Designing a nanobody against a cyanobacterial abortive phage resistance protein

The binder covers a mostly helical surface of an abortive phage resistance protein from Cyanophyceae, where charged and polar side chains surround a few nonpolar ones. All structures and effects on binding here are a model's predictions, plausible but never measured.

Target sequence: MNKKKSSIKNKKEITNRGYSDRNNTVERRGETRKRLLIVCEGQETEPNYFNSLYKNLNKIHLYIQVKGAGRVTLSLVEKAIELKNEDGEYNEVWCVFDRDFKSENNNQQNFNRAIALALKENIRLAISNDAFELWYLLHYEYYTSATHRNNLSQKLEERLGKKYEKNLDLYEQYLKQRQQTAIKNAENLWKDTSSDTTKAIYFDKQHPENFPEITDQLIHEFTRKHNINPSTTVYSLVQRLIYLSEND

Starting nanobody: QVQLQESGGGLVQAGGSLRLSCAASERISDFYSIGWFRQGPGKEREFAAAIRMKIKIPYYADSVKGRFTISRDNDKNTVYLQMNSLKPDDTAVYYCAATRDPDSPDYDSPRSYDYWGQGTQVTVSS

Here is the predicted structure of the unmutated complex.
């Protein structure tokens, strides 16, 4: 039969197929590295930090891509969905943004909507109240006082011994050796403001594959906790990256 | 110039269903978001439903969740609003709206939409 079956209709779609179809390079058992997308509100600070952290991780098991989107809350989560759909190859997607009540786009309604959509779409969140610089400060001290982001930057400059600028790469010289301290401080800060029932919402080292069921009650509690200043769950993303880099 | 044309409105008894259509003069896939707003007698225009075209995520007002479904048909270049379990309070002029601007994140604000249809009347009798 001389039919024209060179049509592109039978073209093989490689993405989102079984392990062997996605993993034709280094290892044979679906052993392609875990691929993780991090979509950040900031275009400089957060991407610089996560890229520098990644340079210091074992890359045999983990690949990350970091995108500074310049968006916040619902718009950031929507951008993350767009990026996930375009590539289709990510095992995990995380959004990183600040809880800042002064921004019209960071109002309570858009924040609630961002959480609801992220949980529905299996997108994880790392949120700092009221700024990512809290995560940096926690490398140096356990800090529990409610404060404005301008005060965080000032305190950070005192600890660094230099002027803080958002485009600086601080990881190697200032943060790397204090990373475990920061994780402990941020985790303790989060526990001090949270019930034990909510600590499995993010990454739990003891239950690394446990994802919570989405309920209105969970969304409500999640939202309430992130309104508490100071707080950050960036430590959970950092722990997840370390875990993935060390485990297949 | 972008043209949006609603159709499918009419009179229906409470508990009934209608499907509204919004036909666009340009490809619907070129829009960032398309939504439906409604204005009842003596009321402000209010959000009913919207869809982010690229990511295919629908959003609904609380008053219509579970009863209304927004969908699209790229081949017919049309966005639909399926309205089930209609109530007298759903009586309104229904407007289709669209925007190309991804920097307009509030899907439920009329100010986020640049293009508007003429509206179609939906009347729900008891």
């Amino acid at each position: 039969m001389n039919k024209k079956k060179s049509s592109i209709k039978n073209k093989k779609e490689i993405t989102n197929r079984g392990y062997s179809d996605r993993n034709n390079t280094v290892e044979r058992r679906g052993e392609t590295r875990k691929r993780l997308l991090i979509v950040c509100e900031g275009q400089e600070t957060e991407p610089n930090y996560f890229n520098s952290l990644y340079k210091n991780l074992n890359k045999i098991h983990l690949y990350i891509q970091v995108k500074g989107a310049g968006r916040v809350t619902l718009s950031l989560v929507e951008k993350a969905i767009e990026l996930k759909n375009e590539d289709g190859e990510y095992n995990e997607v995380w959004c990183v943004f600040d809880r800042d009540f002064k921004s019209e786009n960071n109002n309570q309604q858009n924040f609630n909507r961002a959480i609801a959509l992220a949980l529905k779409e299996n997108i994880r969140l790392a949120i700092s109240n009221d700024a990512f610089e809290l995560w940096y400060l926690l490398h140096y001290e356990y800090y529990t006082s409610a404060t404005h982001r301008n005060n965080l930057s000032q305190k950070l400059e005192e600890r660094l011994g230099k002027k803080y600028e958002k485009n600086l790469d601080l990881y190697e010289q200032y943060l790397k050796q204090r990373q475990q301290t920061a994780i402990k401080n941020a985790e303790n800060l989060w526990k001090d403001t949270s019930s034990d029932t909510t600590k499995a919402i993010y990454f739990d080292k003891q239950h690394p594959e446990n994802f919570p069921e989405i309920t209105d009650q969970l969304i409500h509690e999640f939202t309430r906790k992130h309104n508490i200043n100071p707080s950050t769950t960036v430590y959970s993303l950092v722990q997840r990256l370390i875990y993935l880099s060390e485990n297949d | 110039q972008v043209q949006l044309q609603e159709s499918g409105g009419g009179l229906v008894q409470a508990g009934g269903s209608l499907r509204l259509s919004c036909a666009a003069s340009e490809r619907i896939s070129d829009f960032y978001s398309i939504g439906w707003f409604r204005q009842g007698p003596g009321k402000e225009r209010e959000f009913a439903a919207a869809i982010r075209m690229k990511i295919k995520i629908p959003y609904y007002a609380d008053s219509v969740k579970g009863r209304f479904t927004i969908s699209r048909d790229n081949d017919k270049n049309t966005v639909y609003l399926q309205m089930n379990s209609l109530k007298p309070d759903d009586t309104a002029v229904y407007y289709c709206a669209a925007t190309r601007d991804p920097d307009s994140p509030d899907y439920d604000s009329p100010r986020s939409y640049d293009y508007w249809g003429q509206g179609t009347q939906v009347t729900v009798s008891s």

Residues are numbered sequentially along each chain, without an antibody numbering scheme. Edits always refer to the binder, and each design is compared with the parent, the best design so far.

What does K54G+I57F+Y107L do? In CDR2, Lys54 forms salt bridges with target Glu82 and Glu86, and Ile57 rests on target Leu117. In CDR3, Tyr107 lies against target Leu74 and hydrogen-bonds to target Arg113.

Result: Predicted binding is much weaker, with no reliable placement of the binder. Glycine cannot pair with glutamates and leucine lacks tyrosine's hydroxyl, but the blame cannot be divided.

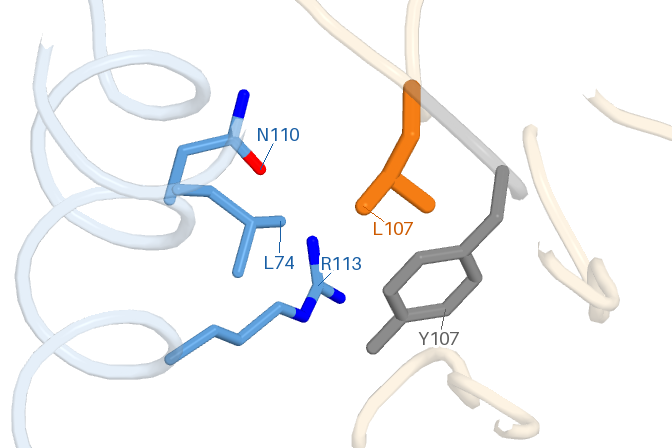
Y107L near target Leu74, Asn110 and Arg113, with the old side chain gray, the new one orange and target residues blue. The close-ups each come from a single predicted structure, whose polar contacts are dashed; the text counts only contacts that most of the models share.

How does I55N+Y59K+D103I fare? Ile55 sits against target Glu78, Ile81 and Glu82. Tyr59 touches target Leu74 and hydrogen-bonds to Glu78, while Asp103 has no lasting contact.

Result: Computed binding goes down sharply, and the pose is uncertain. Putting polar side chains in place of a branched hydrocarbon and a ring may spoil the packing of CDR2.

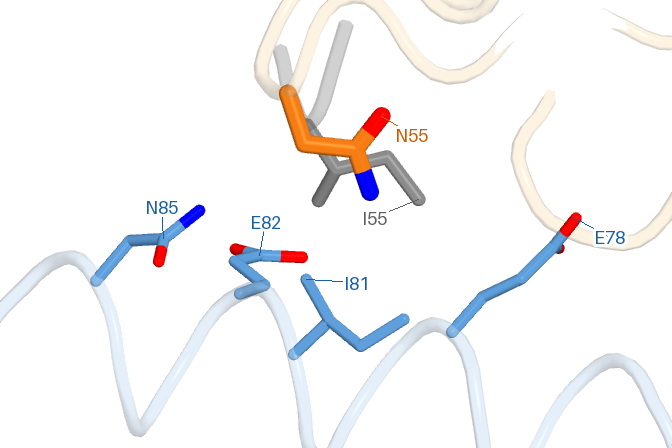
I55N, overlaid on the parent's pose, near target Glu78, Ile81, Glu82 and Asn85.

What happens with D103N+P105T+Y107W? Asp103 has no steady partner, Pro105 grazes target Leu74 and Asn105, and Tyr107 contacts target Leu74 and Arg113.

Result: Predicted binding is stronger, and this becomes the parent. Asn103 hydrogen-bonds to target Ser75. Thr105 nestles against target Leu74 and Ser75 and hydrogen-bonds to Asn110, and Trp107 leans on target Arg113. Binder Pro102 also reaches target Arg71 and Ser75. A closer fit of CDR3 may outweigh the contacts that CDR1 and CDR2 lose with target Glu78 and Glu82.

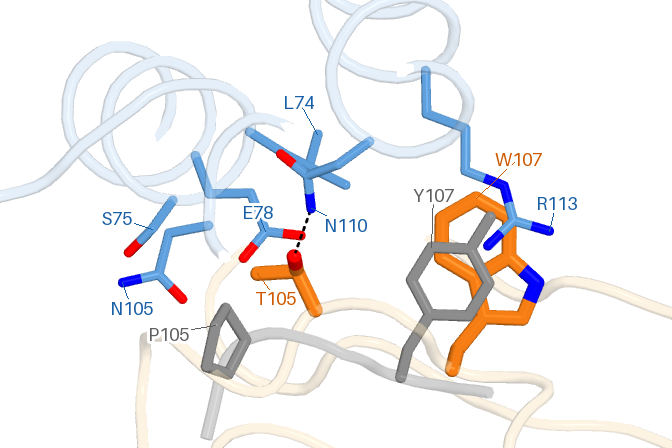
P105T and Y107W among target Leu74, Ser75, Asn110 and Arg113.

What comes of R52V+Y113W? Arg52 forms a salt bridge with target Glu78, and the binder's Tyr113 has no stable target contact.

Result: Computed binding goes up, and both edits are kept. Val52 only brushes Glu78, and Trp113 stays off the target. Binder Tyr32 regains its hydrogen bond to Glu78 and Lys54 bridges to target Glu82 and Glu86, although some CDR3 contacts lapse. A smaller residue at 52 may let its neighbors settle, but Trp113 could contribute indirectly.

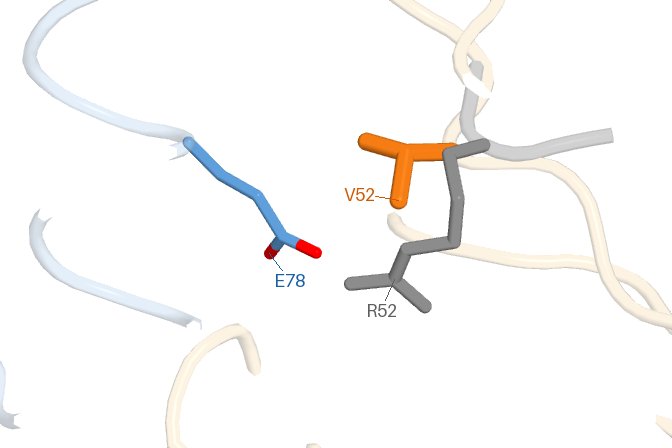
R52V beside target Glu78.

What is the effect of Y32N+N103S? Tyr32, in CDR1, hydrogen-bonds to target Arg71 and Glu78. Asn103 now only skims the target around Gly70, Arg71 and Ser75.

Result: Predicted binding is far weaker. Asn32 loses hold of the target, while Ser103 remains marginal. The likelier cause is that asparagine is too short to reach tyrosine's partners.

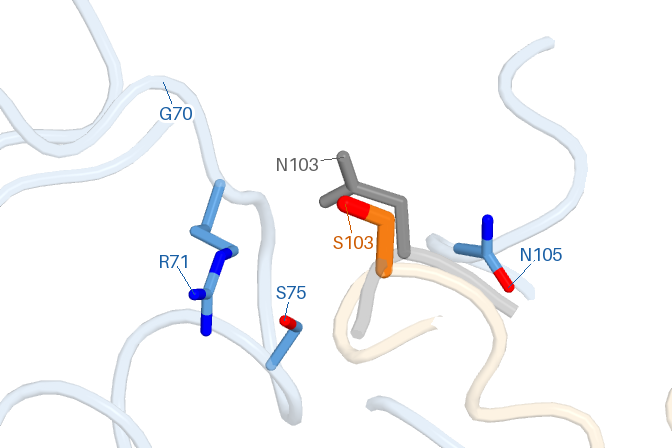
N103S near target Gly70, Arg71, Ser75 and Asn105.

How does K54T+Y59F+N103P compare? Lys54 pairs with target Glu82 and Glu86. Tyr59 lies on target Leu74 and Arg113 and hydrogen-bonds to Glu78, and Asn103 makes only glancing contacts.

Result: Computed binding drops steeply, leaving no dependable pose. Threonine lacks the charge, phenylalanine lacks the hydroxyl, and proline constrains the loop, so any of them could be responsible.

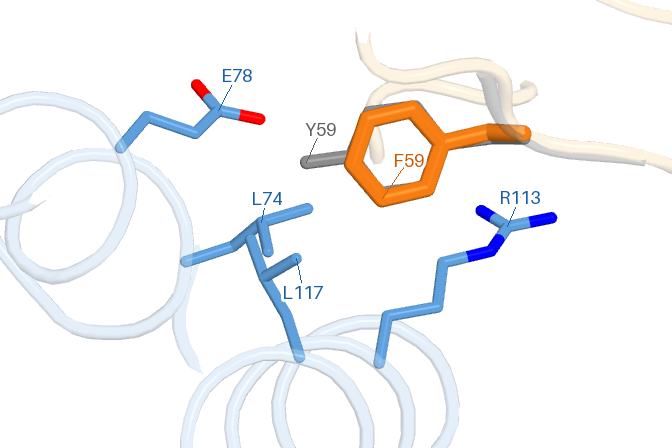
Y59F, overlaid on the parent's pose, near target Leu74, Glu78, Arg113 and Leu117.

What about I57N+P102D+T105F? Ile57 touches target Leu117. Pro102 rests on target Arg71, with its backbone hydrogen-bonded to Ser75, and Thr105 also lies against that serine.

Result: Predicted binding is much weaker, and the model cannot settle on a pose. Asparagine is a poor partner for leucine, and losing a proline while adding a bulky ring may distort CDR3.

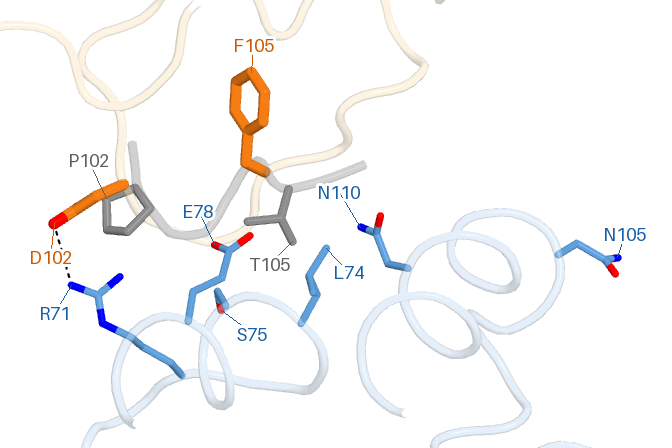
T105F and P102D near target Arg71, Leu74, Ser75 and Asn110.

Where does I34M+M53I+W107Y lead? Ile34 and Met53 have no steady target contacts, and Trp107 by now just grazes target Leu74, Glu78 and Arg113.

Result: Computed binding goes up, making this the parent. The restored Tyr107 packs against Leu74 and hydrogen-bonds to Glu78. Binder Tyr32 and Val52 close in on Glu78, and Thr105 on Leu74. Tyrosine's hydroxyl plausibly suits this spot, though Met34 and Ile53, still off the target, might help shape the loops.

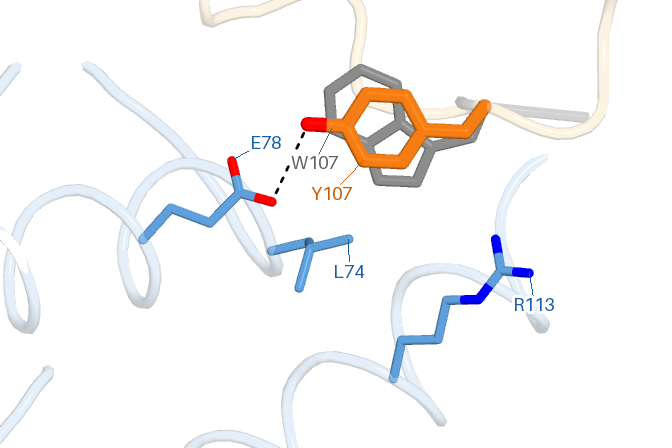
W107Y near target Leu74, Glu78 and Arg113.

What does M34I+T105P change? Met34 has no target partner. Thr105 touches target Leu74 and Ser75 and hydrogen-bonds to Asn110 through both side chain and backbone.

Result: Predicted binding is about the same, so the parent stays. Pro105 makes only light contact, while Tyr107 gains packing on target Glu78. Unless the edits offset each other, neither Met34 nor the hydrogen bonds of Thr105 seem essential.

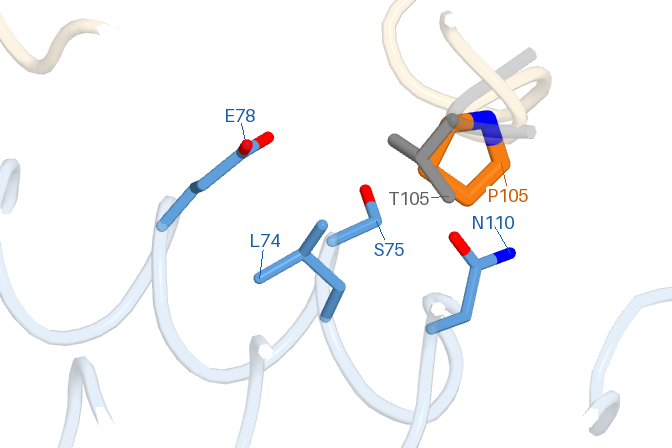
T105P near target Leu74, Ser75, Glu78 and Asn110.

What follows from I57T+N103Q+D106Y? Ile57 sits against target Ile81 and Leu117. Asn103 skims target Gly70, Arg71 and Ser75, and Asp106 skims target Asn107 and Asn110.

Result: Computed binding goes down a long way. Gln103 hydrogen-bonds to the backbone of target Gly70 and touches Arg71, and Tyr106 lies on the target's Asn107 and Asn110. However, Thr57 loses Ile81, and binder Tyr32 and Thr105 lose packing on Glu78 and Leu74. The new contacts at the rim may come at the expense of the central fit.

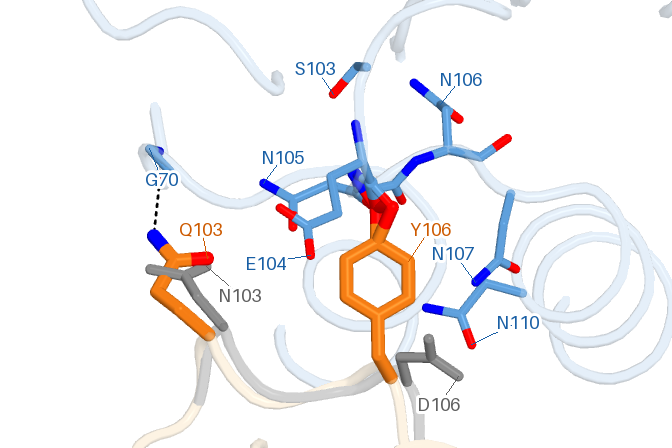
N103Q and D106Y near target Gly70, Asn105, Asn107 and Asn110.

How does V52R+Y59V+N103E turn out? Val52 rests on target Glu78, Tyr59 contacts target Leu74, Glu78 and Arg113, and Asn103 is barely engaged.

Result: Predicted binding is far weaker, with no trustworthy pose. Earlier parents accommodated Arg52, so suspicion falls more on losing Tyr59 or placing an acid at 103, although the starting design has an acid there too.

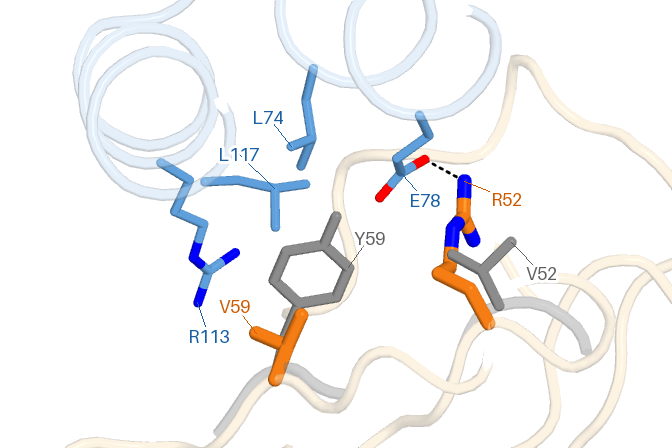
Y59V and V52R near target Leu74, Glu78, Arg113 and Leu117.

What does Y59A+P102Q+T105M bring? Tyr59 spans target Leu74, Glu78 and Arg113. Pro102 meets target Arg71 and Ser75, and Thr105 meets target Leu74, Ser75 and Asn110.

Result: Computed binding falls heavily. Ala59 and Gln102 hardly reach the target, and Met105 keeps just the backbone hydrogen bond to Asn110. Since proline is tolerated at 105, the lost contacts at 59 and 102 probably matter more, unless methionine's length is itself a problem.

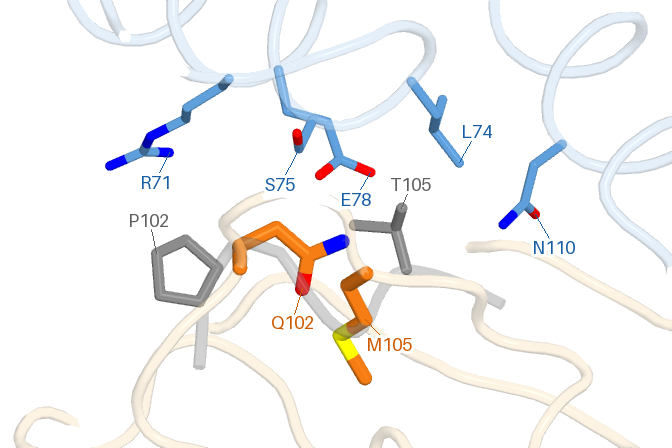
T105M and P102Q near target Arg71, Leu74, Ser75 and Asn110.

What happens with Y32H+N103I+D106S? Tyr32 packs against and hydrogen-bonds to target Arg71 and Glu78. Asn103 lightly touches the target near Gly70, and Asp106 near Asn110.

Result: Predicted binding is weaker. His32 only brushes Glu78, Ile103 has no steady contact, and binder Pro102 loses its bond to target Ser75. Ser106 and binder Asp108 gain hydrogen bonds to target Gln109, apparently too little compensation. Histidine, like asparagine, may lack the reach needed at 32.

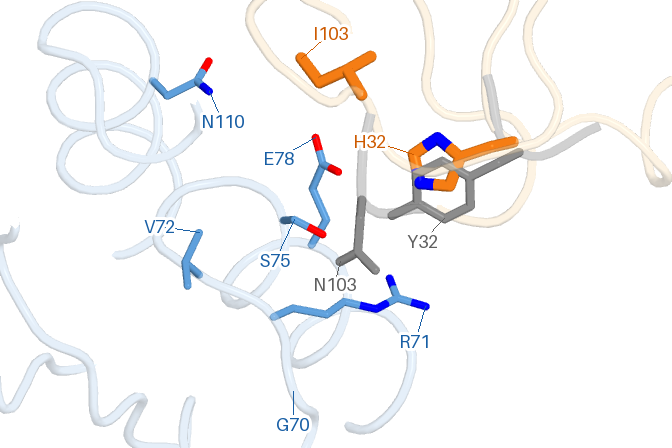
Y32H and N103I near target Gly70, Arg71, Ser75 and Glu78.

How does K54S+Y59V fare? Lys54 bridges to target Glu82 and Glu86, and Tyr59 lies on target Leu74 and Arg113 while hydrogen-bonding to Glu78.

Result: Computed binding goes down sharply. Ser54 scarcely meets Glu82, Val59 retains only Arg113, and binder Tyr32 and Thr105 also loosen. Lost charge pairing and the missing tyrosine are both plausible causes.

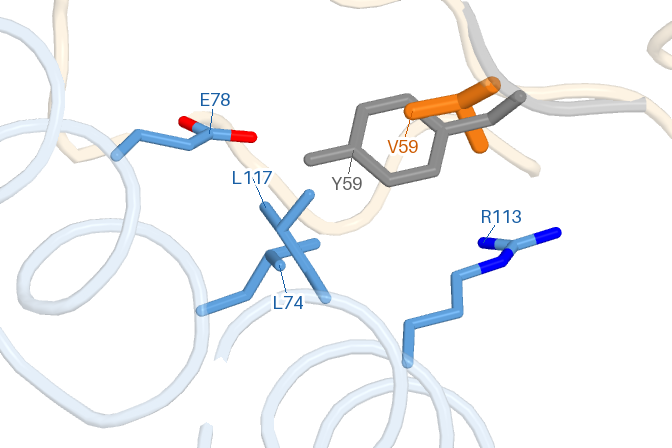
Y59V near target Leu74, Glu78, Arg113 and Leu117.

The best design overall carries I34M+R52V+M53I+D103N+P105T+Y113W. Its predicted binding is much stronger than that of the start, and its interface is modelled with confidence.

Final nanobody: QVQLQESGGGLVQAGGSLRLSCAASERISDFYSMGWFRQGPGKEREFAAAIVIKIKIPYYADSVKGRFTISRDNDKNTVYLQMNSLKPDDTAVYYCAATRDPNSTDYDSPRSWDYWGQGTQVTVSS

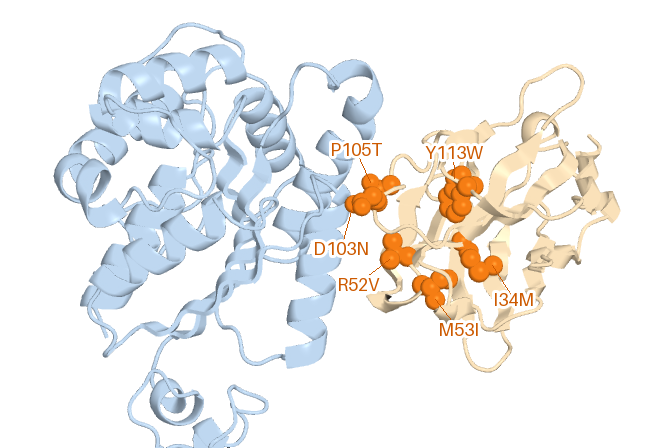
The whole final complex, with the target pale blue, the binder pale orange and side chains that differ from the start as orange spheres.

The predictions favor a binder that surrounds target Glu78 with tyrosines at 32, 59 and 107, whose hydroxyls bond to the acid while their rings cover target Arg71, Leu74 and Arg113. A compact valine at 52 fits alongside. They also favor lysine at 54 for target Glu82 and Glu86, and isoleucines at 55 and 57 for the patch around target Ile81 and Leu117. In CDR3, the favored arrangement has Pro102 against target Arg71, asparagine at 103, threonine or proline at 105, and Asp108 paired with target Arg113.

The predictions disfavor replacing Tyr32 or Tyr59, removing the charge at 54, making 55 or 57 polar, placing large side chains at 105, and trading central packing for contacts at the rim. Because every design combines edits, these preferences remain inferences about individual positions.